Design review: a helical minibinder against an ESAT-6-like protein

The target is an ESAT-6-like protein from Lachnospiraceae, possibly one domain of a longer chain; proteins of this family are typically small helical hairpins.

Target sequence: MANIRIDTDGLQNNISSMRAYVNELDSLNARTQSLLAQIASSWEGEASTAYINIMTERMQKAGQMKELLQEFISYMEAARTKFVSRDQEGASAIRGC

Starting binder, 63 residues: MKKKELKKLIRKQNVIFKKLLILSDEILPYLPDSPDLDEDKAERIRKARSSVRKKFKESLRKI

Predicted complex (target, then binder):
């Protein structure tokens, strides 16, 4: 019975792309937080307060989404490592592969 | 001026989250055949991705 081959190189490329996007998101979230703090520290108005509250809640959600995606990426990298080990073990057992 | 810049940054955030969700969809099918199972971890990961998708959709409605 033939085993289904896993494209571990493609999986690695996608994981690497996701890590790069998360790094970009970290920088972007930091810039956004800084800008929001500047807006909050300038003068005022009830409309400005409402806007700040909405954007603060939005930034909290962005942080939560980033953390969940980091956990996803970490799990998939662990899974990839196990796939690679399984393939290497099989190749070692078959001399000349 | 600062509010305009803030909207720009938020739009960039949304683009990045969308790309991350698309990539997660492309690699999620590898989960069912993970050797040495991490069933509890796999369930956490499925829930985490589902949670991000839900939060992302909610974020889009507020812009």
């Amino acid at each position: 019975m033939a085993n289904i081959r896993i494209d571990t190189d493609g999986l690695q490329n996608n994981i690497s792309s996701m890590r790069a996007y998360v790094n970009e998101l970290d920088s972007l979230n930091a810039r956004t937080q800084s800008l929001l703090a500047q807006i909050a520290s300038s003068w005022e108005g009830e409309a400005s307060t409402a806007y700040i509250n909405i954007m603060t809640e939005r930034m909290q959600k962005a942080g939560q989404m980033k953390e969940l995606l980091q956990e996803f990426i970490s799990y998939m990298e662990a899974a990839r490592t196990k796939f690679v080990s399984r393939d290497q073990e099989g190749a070692s057992a078959i001399r000349g592969c | 001026m600062k509010k305009k810049e803030l909207k720009k940054l938020i739009r960039k955030q949304n683009v990045i989250f969308k790309k991350l969700l698309i990539l997660s969809d492309e690699i999620l099918p590898y989960l069912p055949d993970s050797p040495d199972l991490d069933e509890d971890k796999a369930e956490r990961i499925r829930k985490a991705r589902s949670s991000v998708r839900k939060k992302f959709k909610e974020s889009l409605r507020k812009i």

Everything below is computed: a model predicts each structure and judges from the interface how well it should bind, and nothing has been measured at the bench.

The site is a long, mostly greasy face built from the target's helices. Leu11, Ile15, Met18, Tyr21, Leu25 and Leu28 line one stretch of it, and Met65, Leu68, Leu69, Phe72, Tyr75 and Met76 line another. Charged and polar residues, among them Arg31, Arg58 and Glu71, sit around these, and a loop carrying Ile4 and Ile6 lies at one end. The binder answers with two helices. Helix 1 lays a row of leucines and isoleucines along the site, while helix 2 adds Ile45, Ala48 and Val52, with Arg44 forming a salt bridge to the target's Glu71. Each design below is compared with the running best, which at first is the starting binder.

1. The sequence containing I16M + I27L is predicted to bind the target with essentially unchanged tightness, so the running best stays as it is. Both mutations are in helix 1. Met16 keeps the packing of Ile16 on the target's Tyr21, Glu24 and Leu25, and Leu27 keeps that of Ile27 on Leu11, Asn14, Phe72 and Met76. The binder's Glu5 loses its modelled salt bridge to Arg31. Swapping one greasy side chain for another probably changes little here, though the pair cannot be separated.

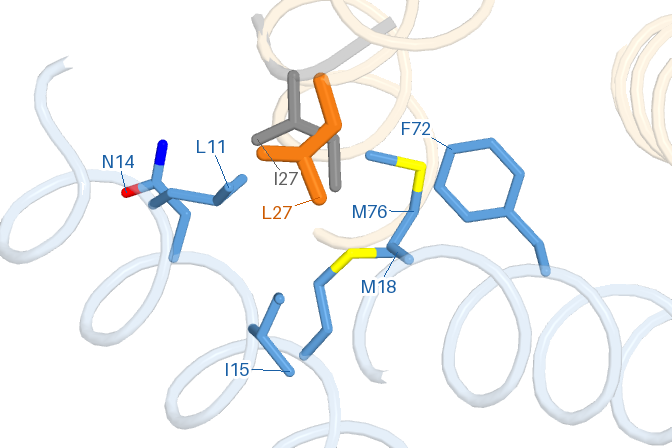
Close-up of I27L, with the old side chain in gray, the new one in orange and target residues Leu11, Asn14, Ile15, Met18, Phe72 and Met76 in blue. These views use one predicted model apiece and draw its polar contacts as dashes; the text counts only contacts that most of the models share.

2. The I27M variant of the binder is predicted to gain affinity, and it becomes the running best. Ile27 sits in helix 1, packed on the target's Leu11, Asn14, Phe72 and Met76. Met27 holds all four and adds Ile15 and Met18. The likely reason is reach: methionine is longer and more flexible than isoleucine, so it can touch more of this greasy pocket.

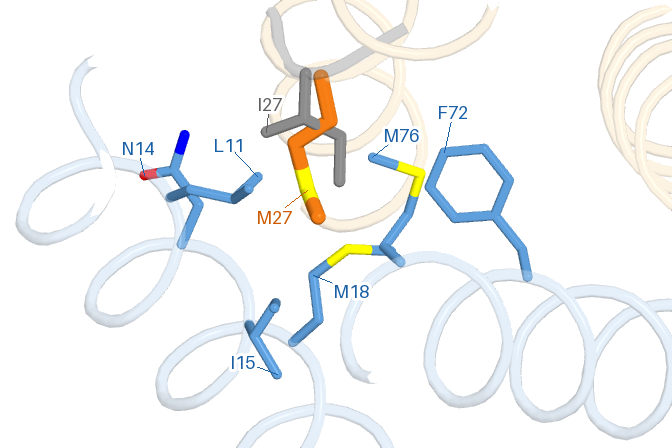
Close-up of I27M against target residues Leu11, Asn14, Ile15, Met18, Phe72 and Met76.

3. With L20V + I45V, the binder is predicted to bind the target less tightly, and the mutations are dropped. Leu20, in helix 1, packs on the target's Met18, Tyr21, Val22 and Leu69; Val20 loses Val22. Ile45, in helix 2, packs on Glu71, Phe72 and Tyr75; Val45 keeps only Phe72. Both changes shorten a greasy side chain, which probably leaves the interface less well filled. This design does not show which one matters more.

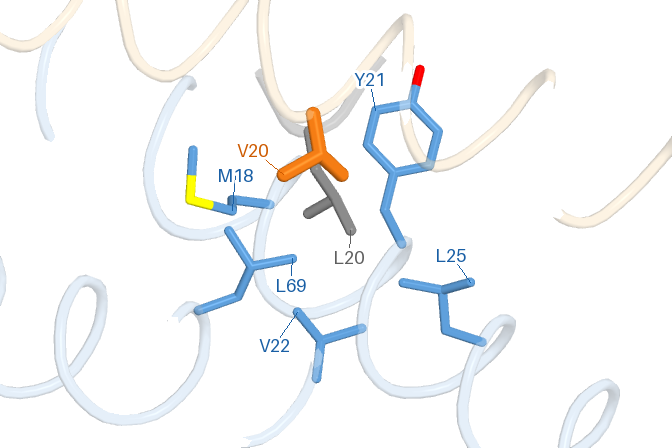
Close-up of L20V with target residues Met18, Tyr21, Val22, Leu25 and Leu69.

4. L23F on this binder is predicted to bind the target more loosely than the running best, so Leu23 stays. This helix 1 residue packs on the target's Asn14, Ser17, Met18 and Tyr21, and Phe23 is modelled against the same four. The contacts therefore do not explain the loss. A bulky, rigid ring in a space that suits leucine is one possible cause.

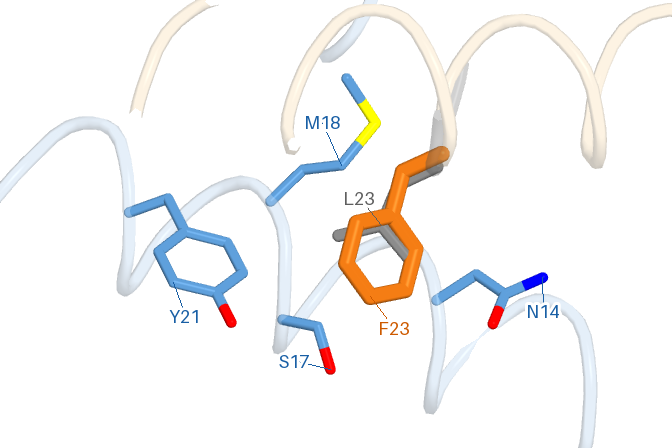
Close-up of L23F with target residues Asn14, Ser17, Met18 and Tyr21.

5. The sequence containing A42G + I45S is predicted to bind the target more loosely, and neither mutation is kept. Both positions lie in helix 2. Ala42 packs on the target's Tyr75, a contact that nearly vanishes with glycine. Ile45 touches Glu71, Phe72 and Tyr75, and Ser45 gives up Glu71. Small or polar replacements probably offer less to an aromatic surface, but the two effects stay entangled.

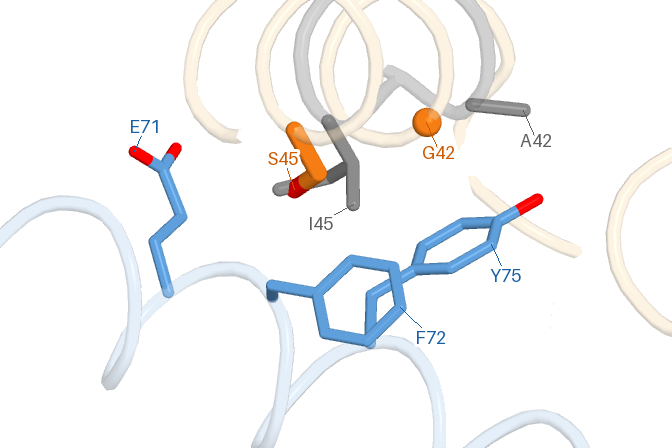
Close-up of A42G and I45S with target residues Glu71, Phe72 and Tyr75.

6. The L20Y + V52K variant of the binder is predicted to lose a great deal of affinity, and the running best stands. In helix 1, Tyr20 keeps the target's Met18 and Leu69 and picks up Met65, but gives up Tyr21 and Val22. In helix 2, Val52 packs on Met65, Leu68 and Leu69; Lys52 trades Leu69 for Gln64, to which it also forms a hydrogen bond. Putting a charged lysine where a greasy valine sat is a likely cost, though Tyr20 may share the blame.

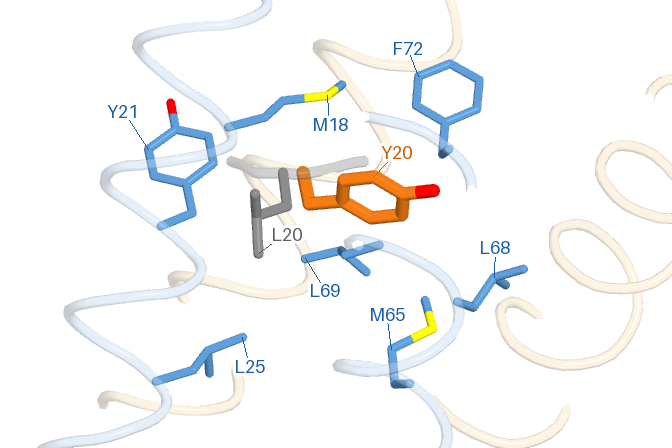
Close-up of L20Y with target residues Met18, Tyr21, Leu25, Met65, Leu68, Leu69 and Phe72.

7. With Y30E, the binder is predicted to bind the target less tightly, and Tyr30 is retained. Near the end of helix 1, Tyr30 packs on the target's Ile6, Leu11 and Phe83. Glu30 holds on to Ile6 alone. The plain inference is that a charged side chain is a poor partner for this greasy patch.

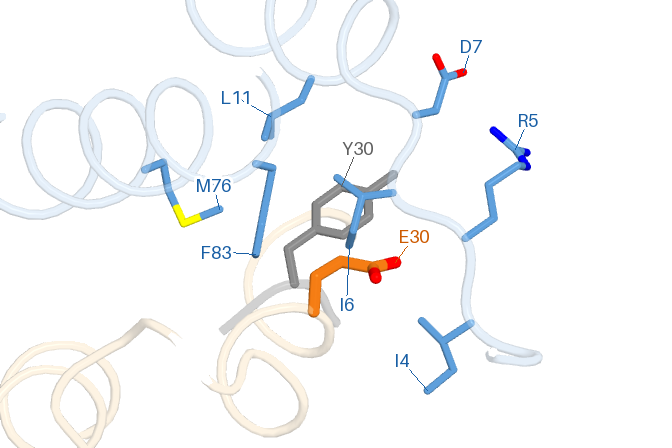
Close-up of Y30E with target residues Ile4, Arg5, Ile6, Asp7, Leu11, Met76 and Phe83.

8. Q13Y + I45H on this binder is predicted to bind the target far more loosely than the running best, so both are set aside. Gln13, in helix 1, packs on the target's Leu25 and Leu28 and hydrogen-bonds to Asn29. Tyr13 loses Leu25 but reaches Met55, Arg58 and Ala62, and adds hydrogen bonds to Thr32 and to the backbone of Leu28. In helix 2, His45 keeps Tyr75 and loses Glu71 and Phe72. The many new contacts around Tyr13 do not rescue the design; the more polar His45 may be part of the reason.

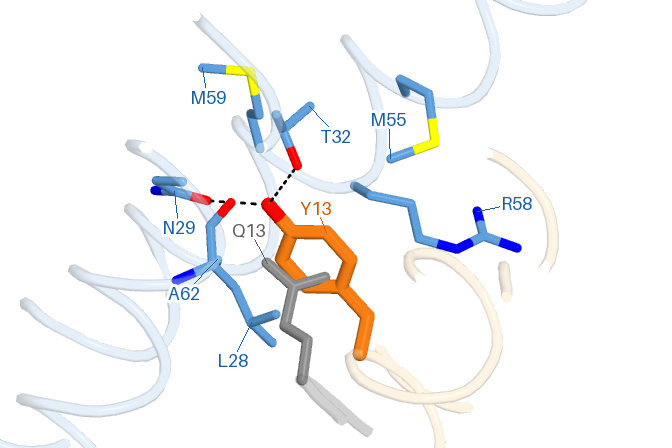
Close-up of Q13Y with target residues Leu28, Asn29, Thr32, Met55, Arg58, Met59 and Ala62.

9. The sequence containing I63L is predicted to bind the target about as tightly as before, and the running best is unchanged. Ile63 is the binder's last residue, in a loop, where it packs on the target's Arg58. Leu63 scarcely meets that arginine. Losing this contact at no visible cost suggests that it contributes little.

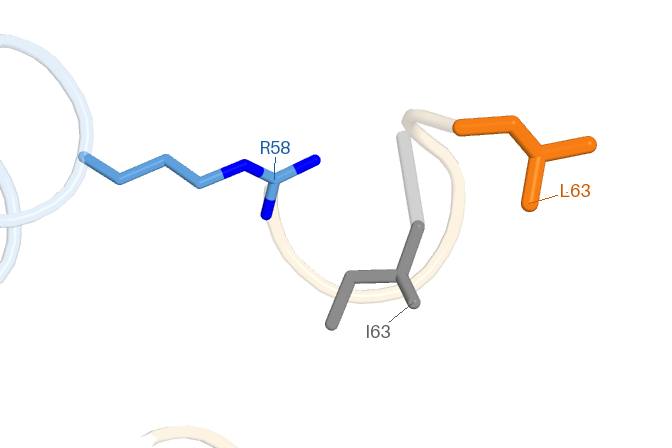
Close-up of I63L with target residue Arg58.

10. The I45R + A48Y variant of the binder is predicted to lose a great deal of affinity, and it is not carried forward. Both mutations are in helix 2. Arg45 keeps the target's Tyr75 but drops Glu71 and Phe72, while Tyr48 still packs on Leu68 as Ala48 does. A charged side chain in place of isoleucine, a much larger one in place of alanine, or both could be responsible.

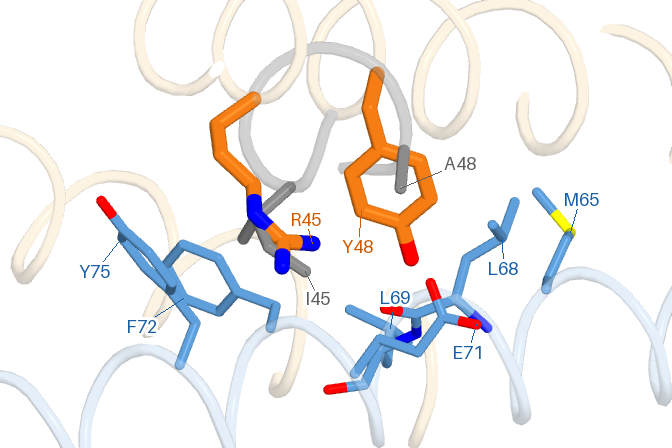
Close-up of I45R and A48Y with target residues Met65, Leu68, Leu69, Glu71, Phe72 and Tyr75.

11. With Q13E + E26Q, the binder is predicted to bind the target about as tightly as the running best, which stays in place. Both residues are in helix 1. Glu13 keeps the packing on the target's Leu25 and Leu28 but loses the hydrogen bond to Asn29, whereas Gln26 retains Glu26's hydrogen bond to Asn14. The two swaps move one negative charge along the helix without changing the total, which may be why so little happens.

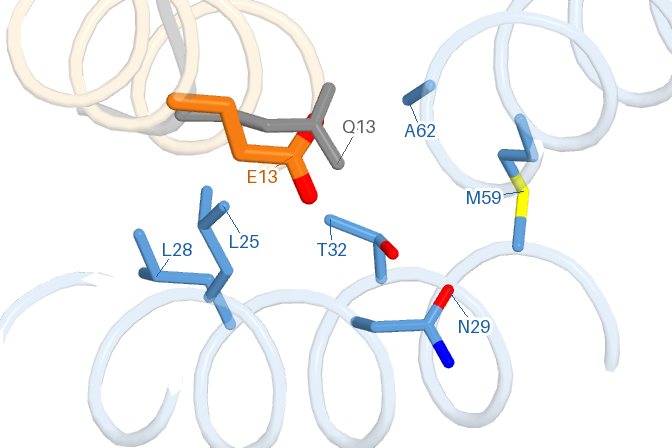
Close-up of Q13E with target residues Leu25, Leu28, Asn29, Thr32, Met59 and Ala62.

12. S59D on this binder is predicted to bind the target more loosely than the running best, and Ser59 is kept. Ser59, in helix 2, hydrogen-bonds through its backbone to the target's Arg58. With Asp59 that bond is gone and the residue hardly meets Arg58, even though opposite charges should attract. Gln13 and Asn14 of the binder gain hydrogen bonds to the same arginine, so the contacts give only a partial account; the lost backbone bond is the simplest suspect.

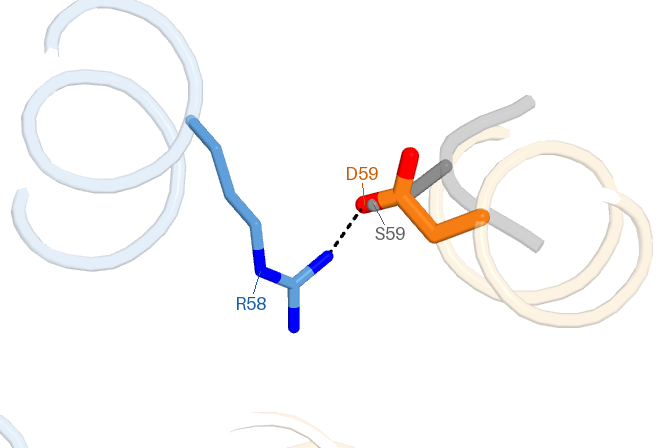
Close-up of S59D with target residue Arg58.

13. The sequence containing Y30F is predicted to bind the target with about the same tightness, so Tyr30 remains in the running best. Phe30 keeps the packing on the target's Ile6 and Leu11 and loses Phe83. Since phenylalanine is tyrosine without the hydroxyl, that group probably adds little here.

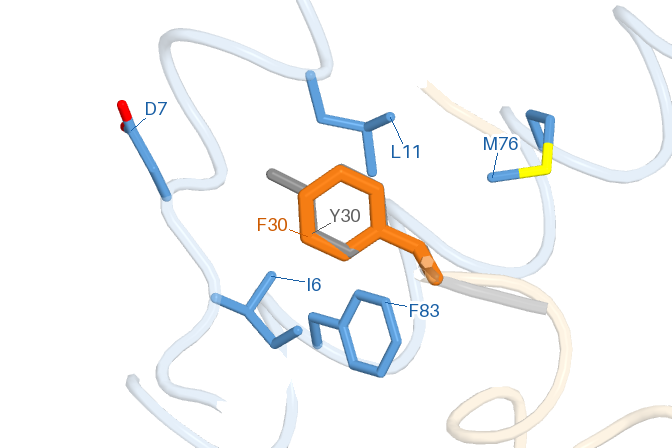
Close-up of Y30F with target residues Ile6, Asp7, Leu11, Met76 and Phe83.

14. The Q13N + D33E variant of the binder is predicted to gain affinity, and both mutations are carried forward in a new running best. Asn13 gives up Gln13's packing on the target's Leu25 and Leu28 but keeps the hydrogen bond to Asn29. Near the end of helix 1, Asp33 only grazes the target, while Glu33 packs on Ile4 and Phe83. The extra length of glutamate may help, but nothing here divides the gain between the two.

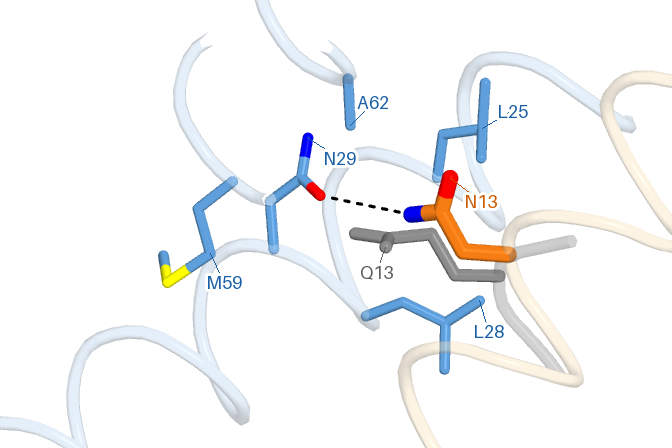
Close-up of Q13N with target residues Leu25, Leu28, Asn29, Met59 and Ala62.

15. With S24I + P35S, the binder is predicted to bind the target far less tightly, and the running best is untouched. Ser24, in helix 1, packs on the target's Phe72; Ile24 adds Leu69. Pro35, in the loop between the helices, packs on Lys82, Phe83 and Arg86, and Ser35 holds none of them. The loss of proline's contacts is the more visible change, yet bulky Ile24 cannot be cleared.

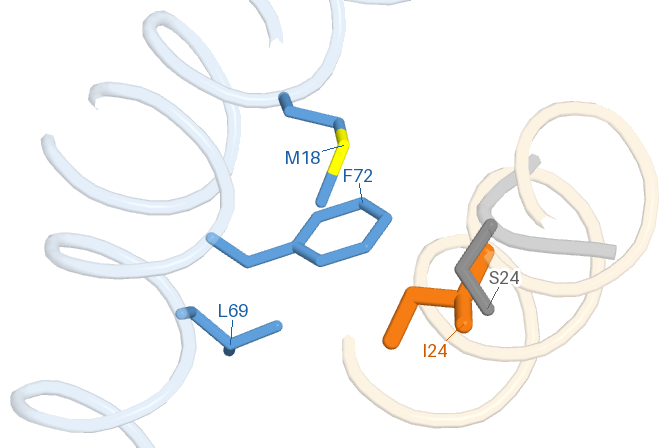
Close-up of S24I with target residues Met18, Leu69 and Phe72.

16. L20I on this binder is predicted to bind the target far more loosely than the running best, so Leu20 stays. In the running best Leu20 packs on the target's Met18, Tyr21 and Leu69. Ile20 swaps Met18 for Leu25. Leucine and isoleucine are equally greasy and equal in size, so the branching of the side chain, and hence its shape, is the likely issue.

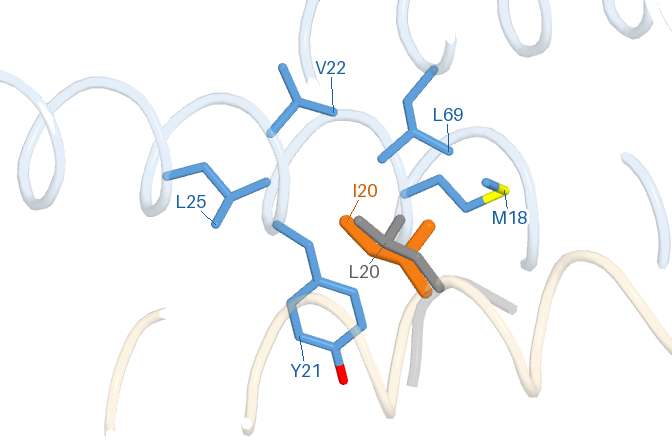
Close-up of L20I with target residues Met18, Tyr21, Val22, Leu25 and Leu69.

17. The sequence containing L20I + S24I is predicted to bind the target far more loosely, and it is not kept. Ile20 again trades the target's Met18 for Leu25, and Ile24 packs on Phe72 just as Ser24 does. The binder's Phe17 also loses Lys66 and Leu69. L20I alone already brings a large loss, so this design says little about Ile24, except that it does not repair the damage.

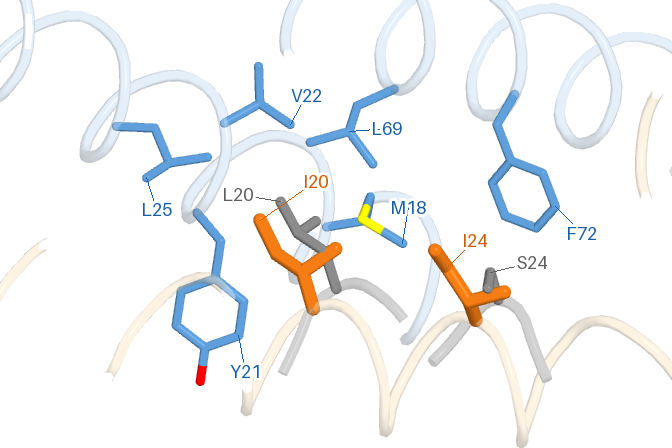
Close-up of L20I and S24I with target residues Met18, Tyr21, Val22, Leu25, Leu69 and Phe72.

18. The L20I + A48I variant of the binder is predicted to lose a great deal of affinity, and the running best holds. This time Ile20 keeps all three of Leu20's partners, Met18, Tyr21 and Leu69. In helix 2, Ile48 holds the target's Leu68 and adds Glu71, Phe72 and Tyr75. The contacts look richer, yet the prediction is poor; the misfit of isoleucine at position 20 probably still dominates.

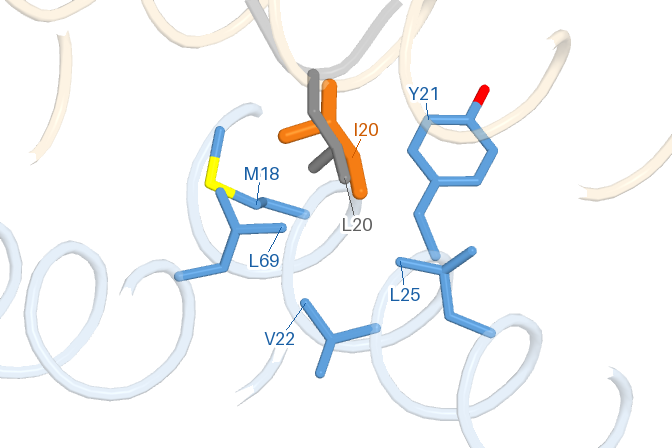
Close-up of L20I, from the design that also carries A48I, with target residues Met18, Tyr21, Val22, Leu25 and Leu69.

19. With L20K + S34L, the binder is predicted to bind the target far less tightly, and neither mutation is adopted. The model does not settle on a trustworthy placement, so there are no new contacts to read. Lys20 would put a charge where Leu20 meets Met18, Tyr21 and Leu69, a likely penalty. Leu34 replaces a loop serine that hardly touches the target, and its share is unknown.

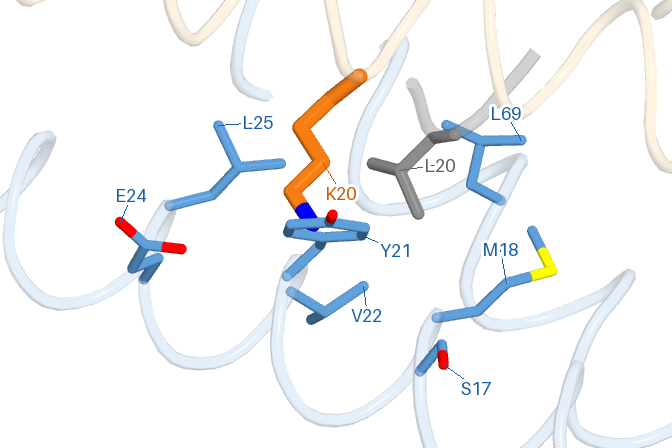
Close-up of L20K, with the variant laid onto the earlier design's pose, and target residues Ser17, Met18, Tyr21, Val22, Glu24, Leu25 and Leu69.

The overall best is therefore the design from paragraph 14, which carries I27M, Q13N and D33E and is predicted to bind more tightly than the starting binder.

Final binder sequence: MKKKELKKLIRKNNVIFKKLLILSDEMLPYLPESPDLDEDKAERIRKARSSVRKKFKESLRKI

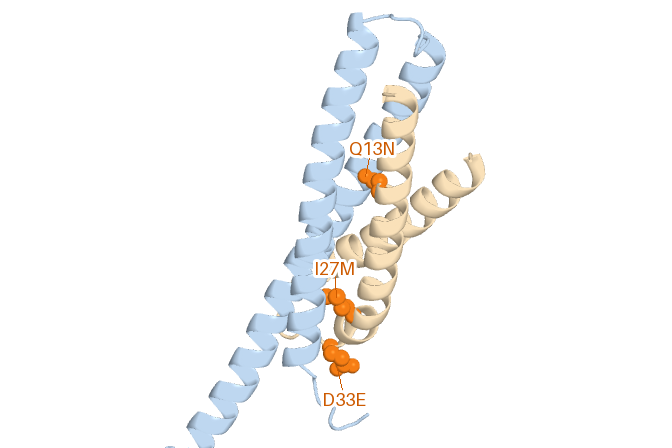
The whole final complex, with the target in pale blue, the binder in pale orange and the side chains that differ from the start shown as orange spheres.

What does this target want from a binder? The predictions favor a greasy helix 1 whose side chains are matched in shape as well as in polarity. Position 20 is the clearest case: leucine is preferred, isoleucine alone costs a great deal, and valine, tyrosine and lysine all appear in weaker designs, though each with a partner mutation. Position 23 also favors leucine over phenylalanine. Position 27, facing Leu11, Met18, Phe72 and Met76, favors long, flexible methionine. Position 30 wants an aromatic side chain, with or without the hydroxyl, and not glutamate.

On helix 2, isoleucine at position 45 looks worth keeping against Phe72 and Tyr75. Valine, serine, histidine and arginine all come with losses there, but never alone, so the evidence is suggestive. The same caution covers Val52, Ala42 and Ala48, and Pro35 in the loop.

Polar positions need a lighter touch. Asparagine at 13 and glutamate at 33 are favored as a pair, with their separate shares unknown. Ser59 is better left alone, since aspartate is predicted to weaken binding despite the nearby Arg58. Position 63 tolerates either isoleucine or leucine.

Above all, avoid placing charge on the greasy face, and do not judge a design by how many contacts it gains: several variants here pick up new ones and are still predicted to bind worse.